# A nanobody against a DUF4325 domain, replacement by replacement

The surface we are looking at is made mostly of beta strands, bordered by loops and a little helix, and it mixes hydrophobic side chains with acidic ones. It belongs to a DUF4325 domain-containing protein from Nitrosocosmicus, and the binder that covers it is a nanobody. Every structure and every verdict on binding here comes from computation, with nothing measured.

Here is the target: MIGMSVVYVEYMKDVFSSTLTMGPDTREELDKTLINVPYTEIILDFSGIKSMSFEFAKEYCSIKNKSNKTVNEVNLPLELMPIMDKASECNSL

And here is the starting nanobody: QVQLQESGGGLVQAGDSLRLSCAASGRTFDTRASGWFRQAPGKEREFVAGIIFTIDLTHYADFVKGRFTISRDNVKNTVYLQMNSLKPEDTAVYYCAAALRPKVILEEEEYDYWGQGTQVTVSS

A model of the two together, with the target as the first chain:
Amino acid sequence: MIGMSVVYVEYMKDVFSSTLTMGPDTREELDKTLINVPYTEIILDFSGIKSMSFEFAKEYCSIKNKSNKTVNEVNLPLELMPIMDKASECNSL
Amino acid sequence: QVQLQESGGGLVQAGDSLRLSCAASGRTFDTRASGWFRQAPGKEREFVAGIIFTIDLTHYADFVKGRFTISRDNVKNTVYLQMNSLKPEDTAVYYCAAALRPKVILEEEEYDYWGQGTQVTVSS
């Protein structure tokens, strides 16, 4: 087991809800999901996400950039791609 | 609510190939992944190969590298394990399994449905 490559999937709808907004525990849950997970590669499945606030996307990208894990996003709905793209650009400032 | 039936096991010689099949029936649309595990006498059951249907991602145990291929036929709801260049150490009961919401497909606890197993015996 230790030393084997591992495929790890987490489901954003399960961690949060179908609506991704900032709440009192959001940073803690993002830390658990993106930093404090015992895997080096994470697949994040966005299936079932209906909306995402810009504030959530910024915090998500910020924490993702702090992580030394490889994060692969899958099934991100097309309507959410512009918000995620903008959040990624803002965090590079 | 999902029934899994393995087939294709048997007795073969080292270097031979076998293809195992895992036919799924019932509420198969809810499953997101399938995996193959094996258990040799006196050993713990171990992960062999897995496939996540929703992202078409395959993963193999290190000992398999290059010899086995997992695939799926969505129309037949059947998952295959093509086993090439078989060795005596591949002798085991092979189990297929299916998972609803898998996080770590190499972990047997992630799988919700299991077949009864098919014996593969590889003689030298």

Numbering runs sequentially along each chain, without any antibody scheme. At the outset, the nanobody's CDR2 lies against target S5, V7, I43 and V74, while CDR3 runs along target V6 to Y11 and reaches D14 and Y39. Replacements are always in the nanobody, and each candidate is compared with the parent sequence, the best design up to that point.

## T54->V

If T54->V goes ahead, the parent sequence is predicted to be outperformed as a binder. This CDR2 threonine only grazes target D45 and N75, whereas valine packs against target V74. Trading a hydroxyl for a methyl plausibly suits that hydrophobic partner. The neighbours adjust too: binder I52 gains target I43, and binder I55 moves from target V74 to N72. We keep V54.

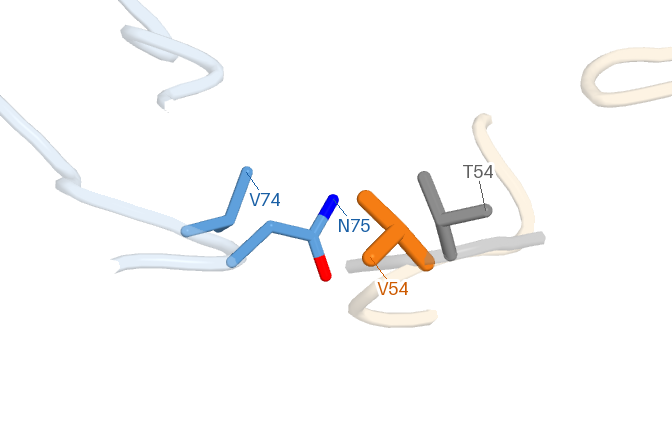
T54->V near target V74 and N75, with the old binder laid onto the new pose, the old side chain gray, the new one orange and target residues blue. In every panel, a dashed line is a polar contact in that particular model; the description keeps to bonds found in a majority of the models.

## I55->T and V104->I

As a result of I55->T and V104->I, predicted affinity holds roughly steady. In CDR2, the smaller threonine keeps target I43 but loses N72. In CDR3, isoleucine sits against target Y8 and Y39, just as valine does. Binder R32 also picks up a salt bridge to target D45, so gains and losses may cancel. The parent stays.

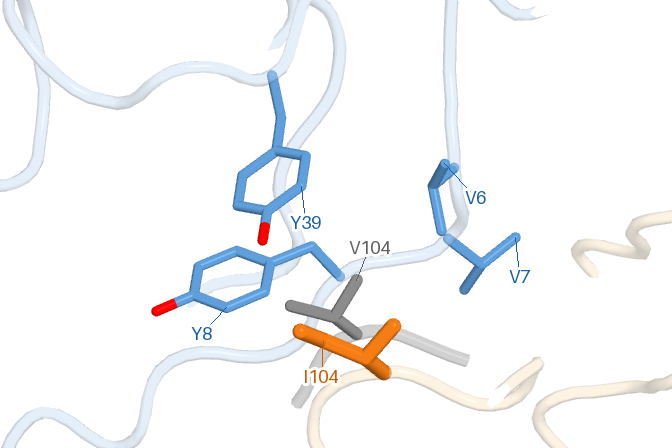
V104->I with target V6, V7, Y8 and Y39.

## R101->K

The modelled interaction between the target and the R101->K variant benefits. Either CDR3 side chain lies against target Y11 and forms a salt bridge with D14, so the contacts don't explain the gain. We carry K101 forward.

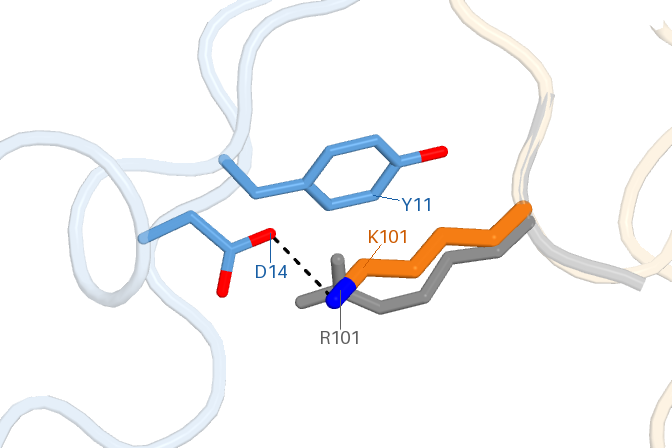
R101->K with target Y11 and D14.

## E108->P

With E108->P, we expect the parent to be about matched as a binder. Neither glutamate nor proline makes lasting contact with the target from this part of CDR3, and the loop seems to tolerate the stiffer backbone. We stay with E108.

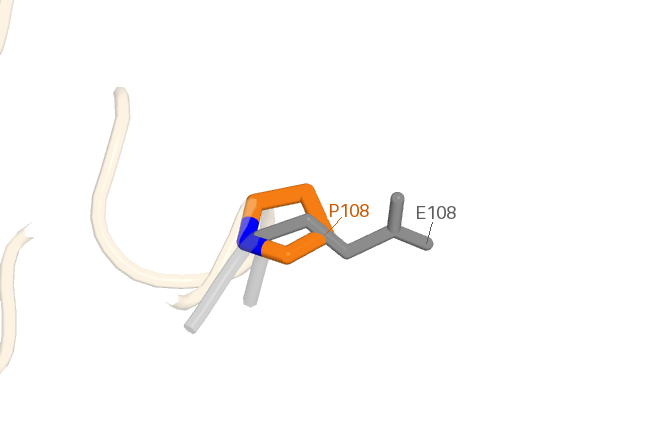
E108->P, with no target residue close enough to draw.

## H59->W

After H59->W, predicted affinity decreases. The CDR2 histidine hydrogen-bonds to the backbone of target S5 and rests on V6. Tryptophan keeps that bond and spreads across target S5, V6 and V7. Perhaps the larger ring fits awkwardly, but the contacts show no obvious penalty. H59 remains.

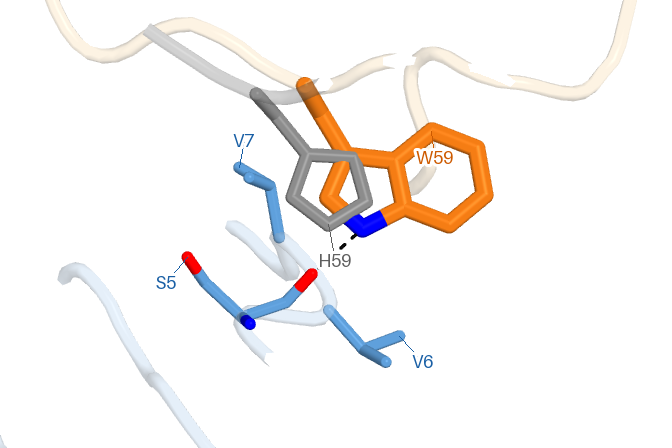
H59->W with target S5, V6 and V7.

## I105->L

The computed interaction suffers with I105->L. Both isomers merely brush target V7 from CDR3. Elsewhere, binder H59 loses its hydrogen bond to the backbone of target S5, which may signal a small shift in the pose, though it need not be the cause. The parent is unchanged.

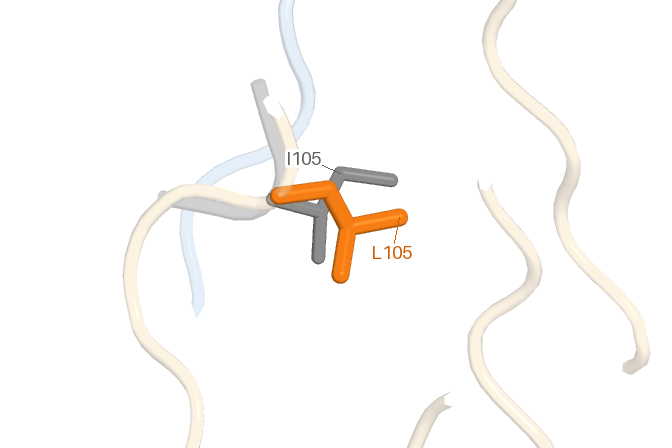
I105->L, with no target residue near enough to show.

## K103->R

If we make K103->R, the predicted result is close to a tie. Both CDR3 residues pack on target Y8, pair backbone to backbone with V9 and form a salt bridge with E10. Arginine gives up a hydrogen bond to target Y8 while reaching Y11 and D14. Either positive side chain seems to serve this acidic patch, and we keep lysine.

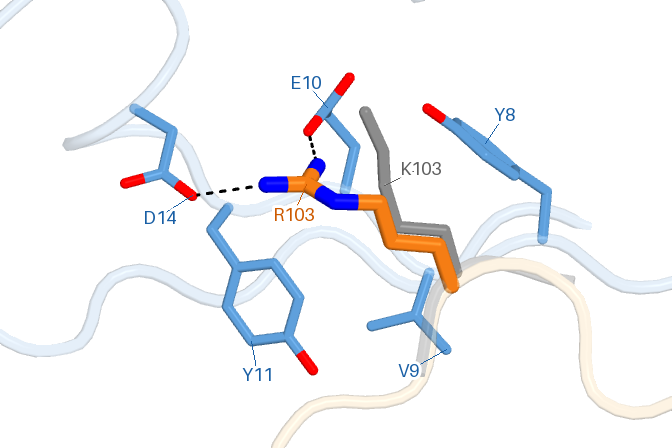
K103->R with target Y8, V9, E10, Y11 and D14.

## I52->P

As a result of I52->P, predicted affinity falls sharply. Isoleucine in CDR2 packs against target V7 and I43, and proline hardly reaches either. Binder I105 gains packing and a backbone hydrogen bond with target V7, without rescuing the candidate. The likely cost is lost hydrophobic contact, perhaps along with backbone strain from proline. I52 stays.

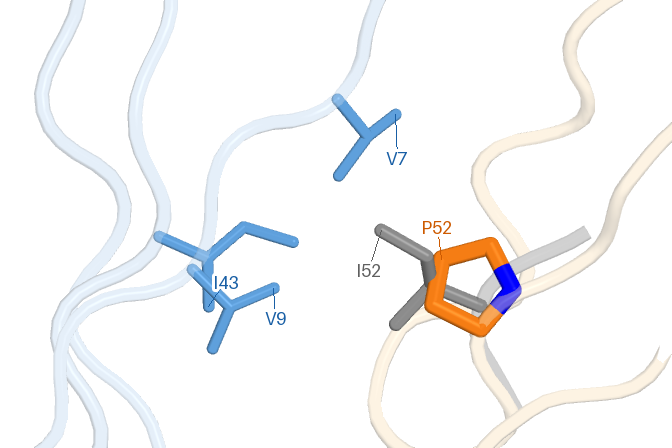
I52->P with target V7, V9 and I43.

## L57->I and K101->L

The modelled interaction between the target and the L57->I, K101->L variant suffers. At CDR2 position 57, isoleucine keeps target V7 and trades E41 for I43. At 101, leucine still lies against target Y11, but has no charge to offer D14. The missing salt bridge is a reasonable suspect, although we can't separate the replacements. We take neither.

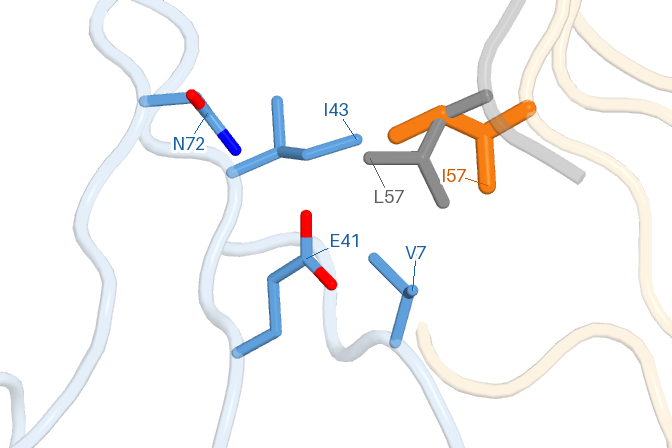
L57->I with target V7, E41, I43 and N72.

## R32->Y and I105->L

If R32->Y and I105->L go ahead, the parent is predicted to be outperformed. In CDR1, arginine only skims target Y11 and D45. Tyrosine packs against target V9, Y11 and D45 and hydrogen-bonds to D45, offering a ring to the nonpolar surface and a donor to the carboxylate. Meanwhile, binder L105 forms a backbone hydrogen bond with target V7.

Remember that I105->L alone does worse on this same parent. That points to tyrosine as the source of the gain, by itself or in cooperation with leucine. Both enter the parent sequence.

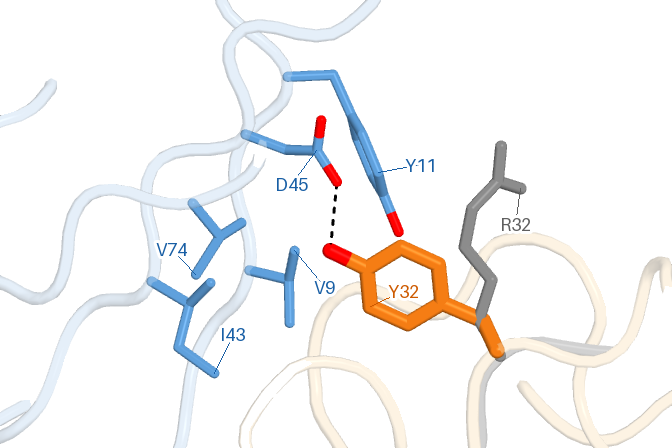
R32->Y with target V9, Y11, I43, D45 and V74.

## L57->Y and L106->I

With L57->Y and L106->I, computed affinity holds. Tyrosine retains leucine's contacts with target V7, E41 and I43 and adds a hydrogen bond to E41. At CDR3 position 106, both isomers touch target V6. Binder I55 loses target I43, which may offset the new bond. The parent stands.

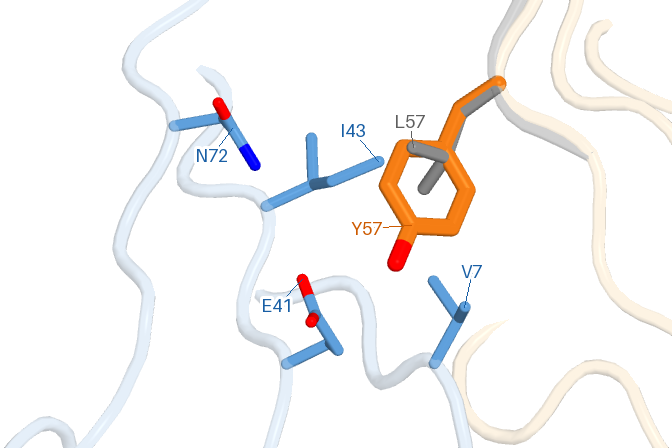
L57->Y with target V7, E41, I43 and N72.

## S34->M

The predicted interaction is essentially unaffected by S34->M. Serine has no stable target contact from this CDR1 position, and the longer methionine finds none either. Binder L57 slips off target I43 at little apparent cost. We keep S34.

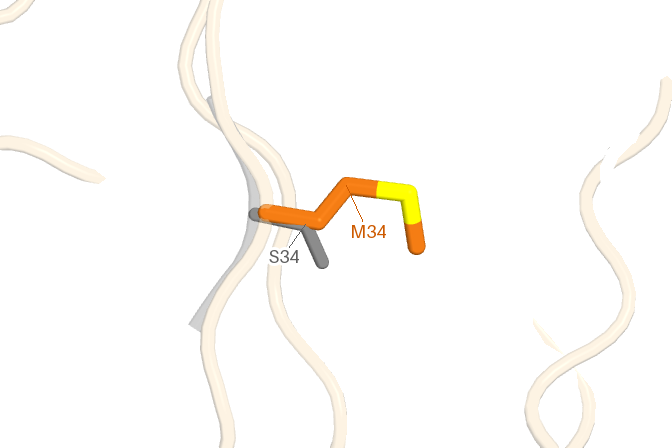
S34->M, with no target residue within drawing range.

## Y32->K and K101->R

If Y32->K and K101->R go ahead, the parent is expected to be by far the better binder. Lysine at 32 loses tyrosine's hold on target V9, Y11 and D45, despite having a charge that could complement D45. Arginine at 101 preserves the contacts with target Y11 and D14. It does undo an earlier gain, but the vacated tyrosine site probably matters more. Both replacements are dropped.

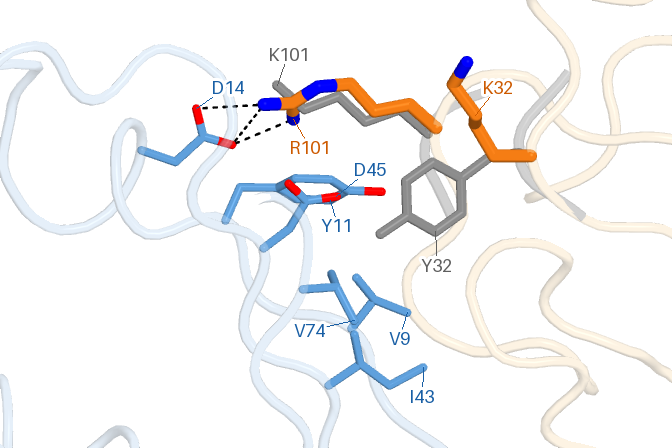
Y32->K and K101->R with target V9, Y11, D14, I43, D45 and V74.

## L106->N and E107->L

As a result of L106->N and E107->L, predicted affinity increases. Asparagine touches target V6 as leucine does, and neither residue at 107 engages the target steadily. The differences lie elsewhere. Binder I52 and L105 both gain packing on target V7, while binder I55 loses target I43 and binder H59 loses target S5, hydrogen bond included.

CDR3 may be settling more closely around target V7, but we can't credit either replacement alone. Both are carried forward.

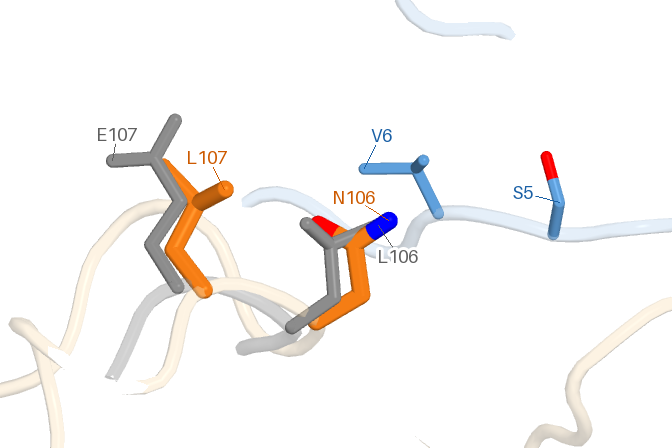
L106->N and E107->L with target S5 and V6.

## Y32->R and I55->T

The modelled interaction suffers greatly with Y32->R and I55->T. Arginine gives up tyrosine's packing and its hydrogen bond to target D45, just grazing Y11 and S47. Threonine loses isoleucine's packing on target N72 and V74, and binder L57 and H59 both leave target V7. Since I55->T is tolerated in an earlier pairing, suspicion falls mainly on position 32. The parent stays.

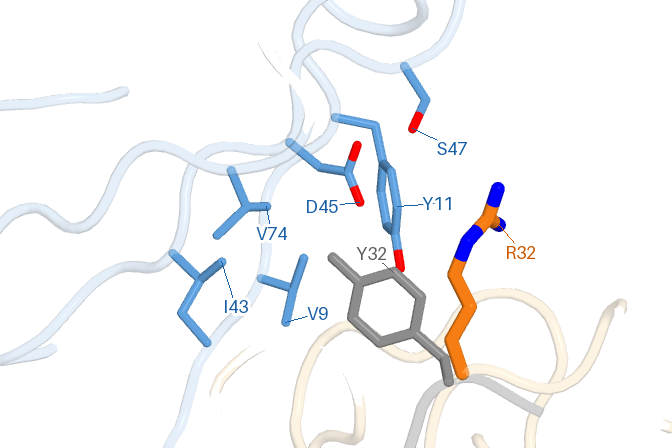
Y32->R with target V9, Y11, I43, D45, S47 and V74.

## T31->L

With T31->L, the parent is predicted to be roughly matched. Although this CDR1 position is next door to binder Y32, neither threonine nor leucine settles against the target, so the extra hydrophobic bulk seems to have no partner. T31 remains.

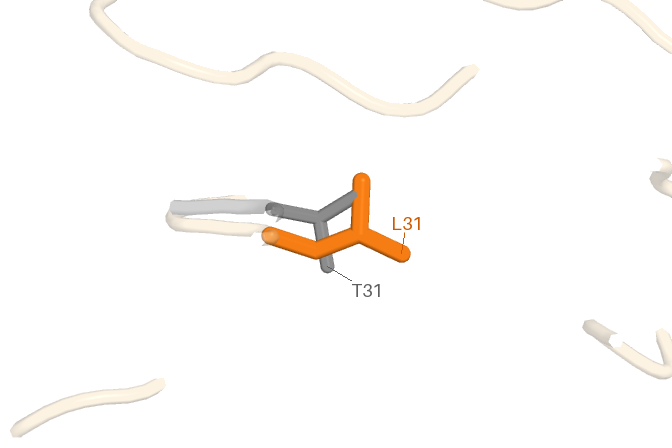
T31->L, with no target residue close enough to appear.

## F29->S

After F29->S, expected affinity holds. Neither the aromatic ring nor the small polar side chain has a lasting target contact, which fits a CDR1 position outside the interface. We leave F29 in place.

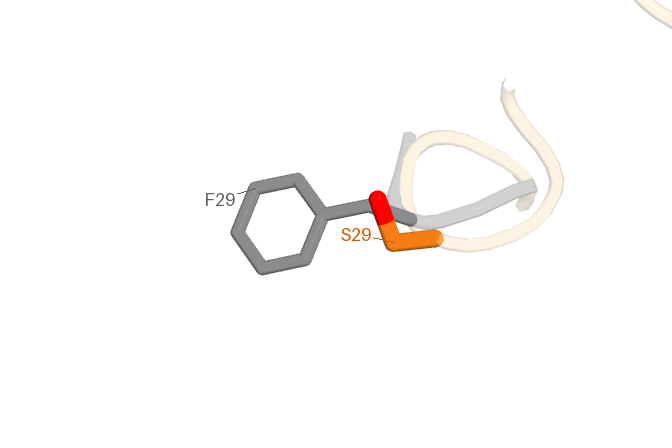
F29->S, with no target residue near enough to draw.

## Y32->F and L105->N

The predicted interaction between the target and the Y32->F, L105->N variant suffers severely. No reliable pose emerges, so we can only reason from the parent. Phenylalanine lacks the hydroxyl for bonding to target D45, and asparagine puts a polar group where leucine packs against target V7. Either or both could be responsible, and we adopt neither.

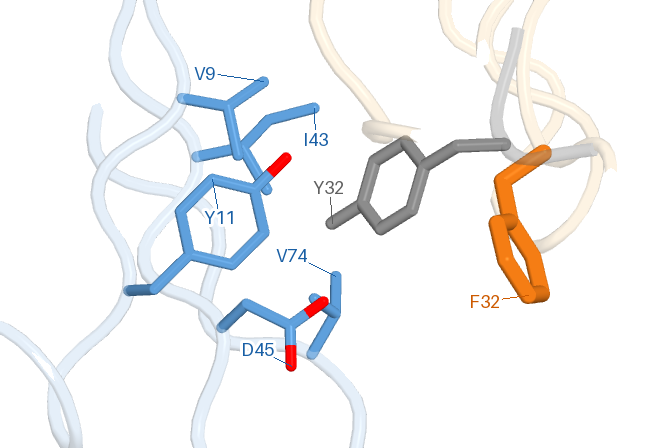
Y32->F with target V9, Y11, I43, D45 and V74, the variant laid onto the earlier design's pose.

## L100->V

If L100->V goes ahead, we expect the parent to be about equalled. This CDR3 position has no consistent target contact with either side chain, so shortening it seems to matter little. We retain L100.

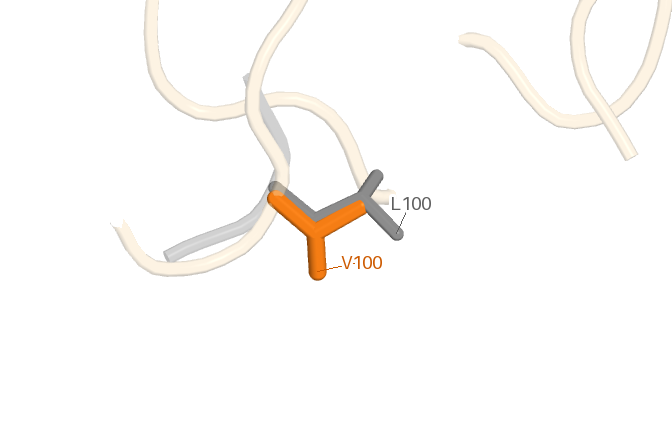
L100->V, with no target residue close enough to show.

## What this target wants

The best design combines R32->Y, T54->V, R101->K, I105->L, L106->N and E107->L. It is predicted to bind far better than the starting nanobody, with a confidently modelled interface.

Here is its sequence: QVQLQESGGGLVQAGDSLRLSCAASGRTFDTYASGWFRQAPGKEREFVAGIIFVIDLTHYADFVKGRFTISRDNVKNTVYLQMNSLKPEDTAVYYCAAALKPKVLNLEEEYDYWGQGTQVTVSS

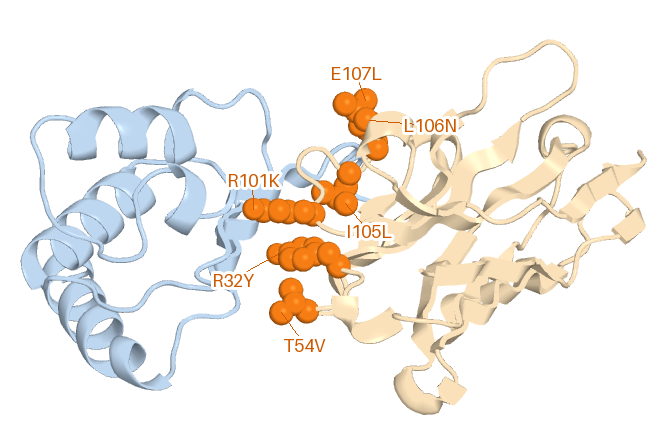
The final complex, with the target pale blue, the binder pale orange and side chains that differ from the start as orange spheres.

So what do the predictions favor? In CDR1, they favor tyrosine at 32, covering target V9 and Y11 and hydrogen-bonding to D45. In CDR2, they favor aliphatic side chains at 52, 54, 55 and 57, spread over target V7, I43 and V74, with some latitude at 55 and 57.

In CDR3, they favor a backbone that follows the target's strand, with binder P102, K103 and L105 hydrogen-bonded to target Y11, V9 and V7, respectively. Positive side chains belong opposite target D14 and E10: preferably lysine at 101, and lysine or arginine at 103. Binder V104 supplies hydrophobic contact with target Y8 and Y39. Leucine at 105 is supported only alongside Y32, and N106 and L107 only as a pair.

The predictions argue against proline at 52 and tryptophan at 59. Less directly, because these come from paired replacements, they also discourage giving up Y32, removing the charge at 101 or making 105 polar. The replacements tried at 29, 31, 34, 100 and 108, all without steady target contact, make little predicted difference.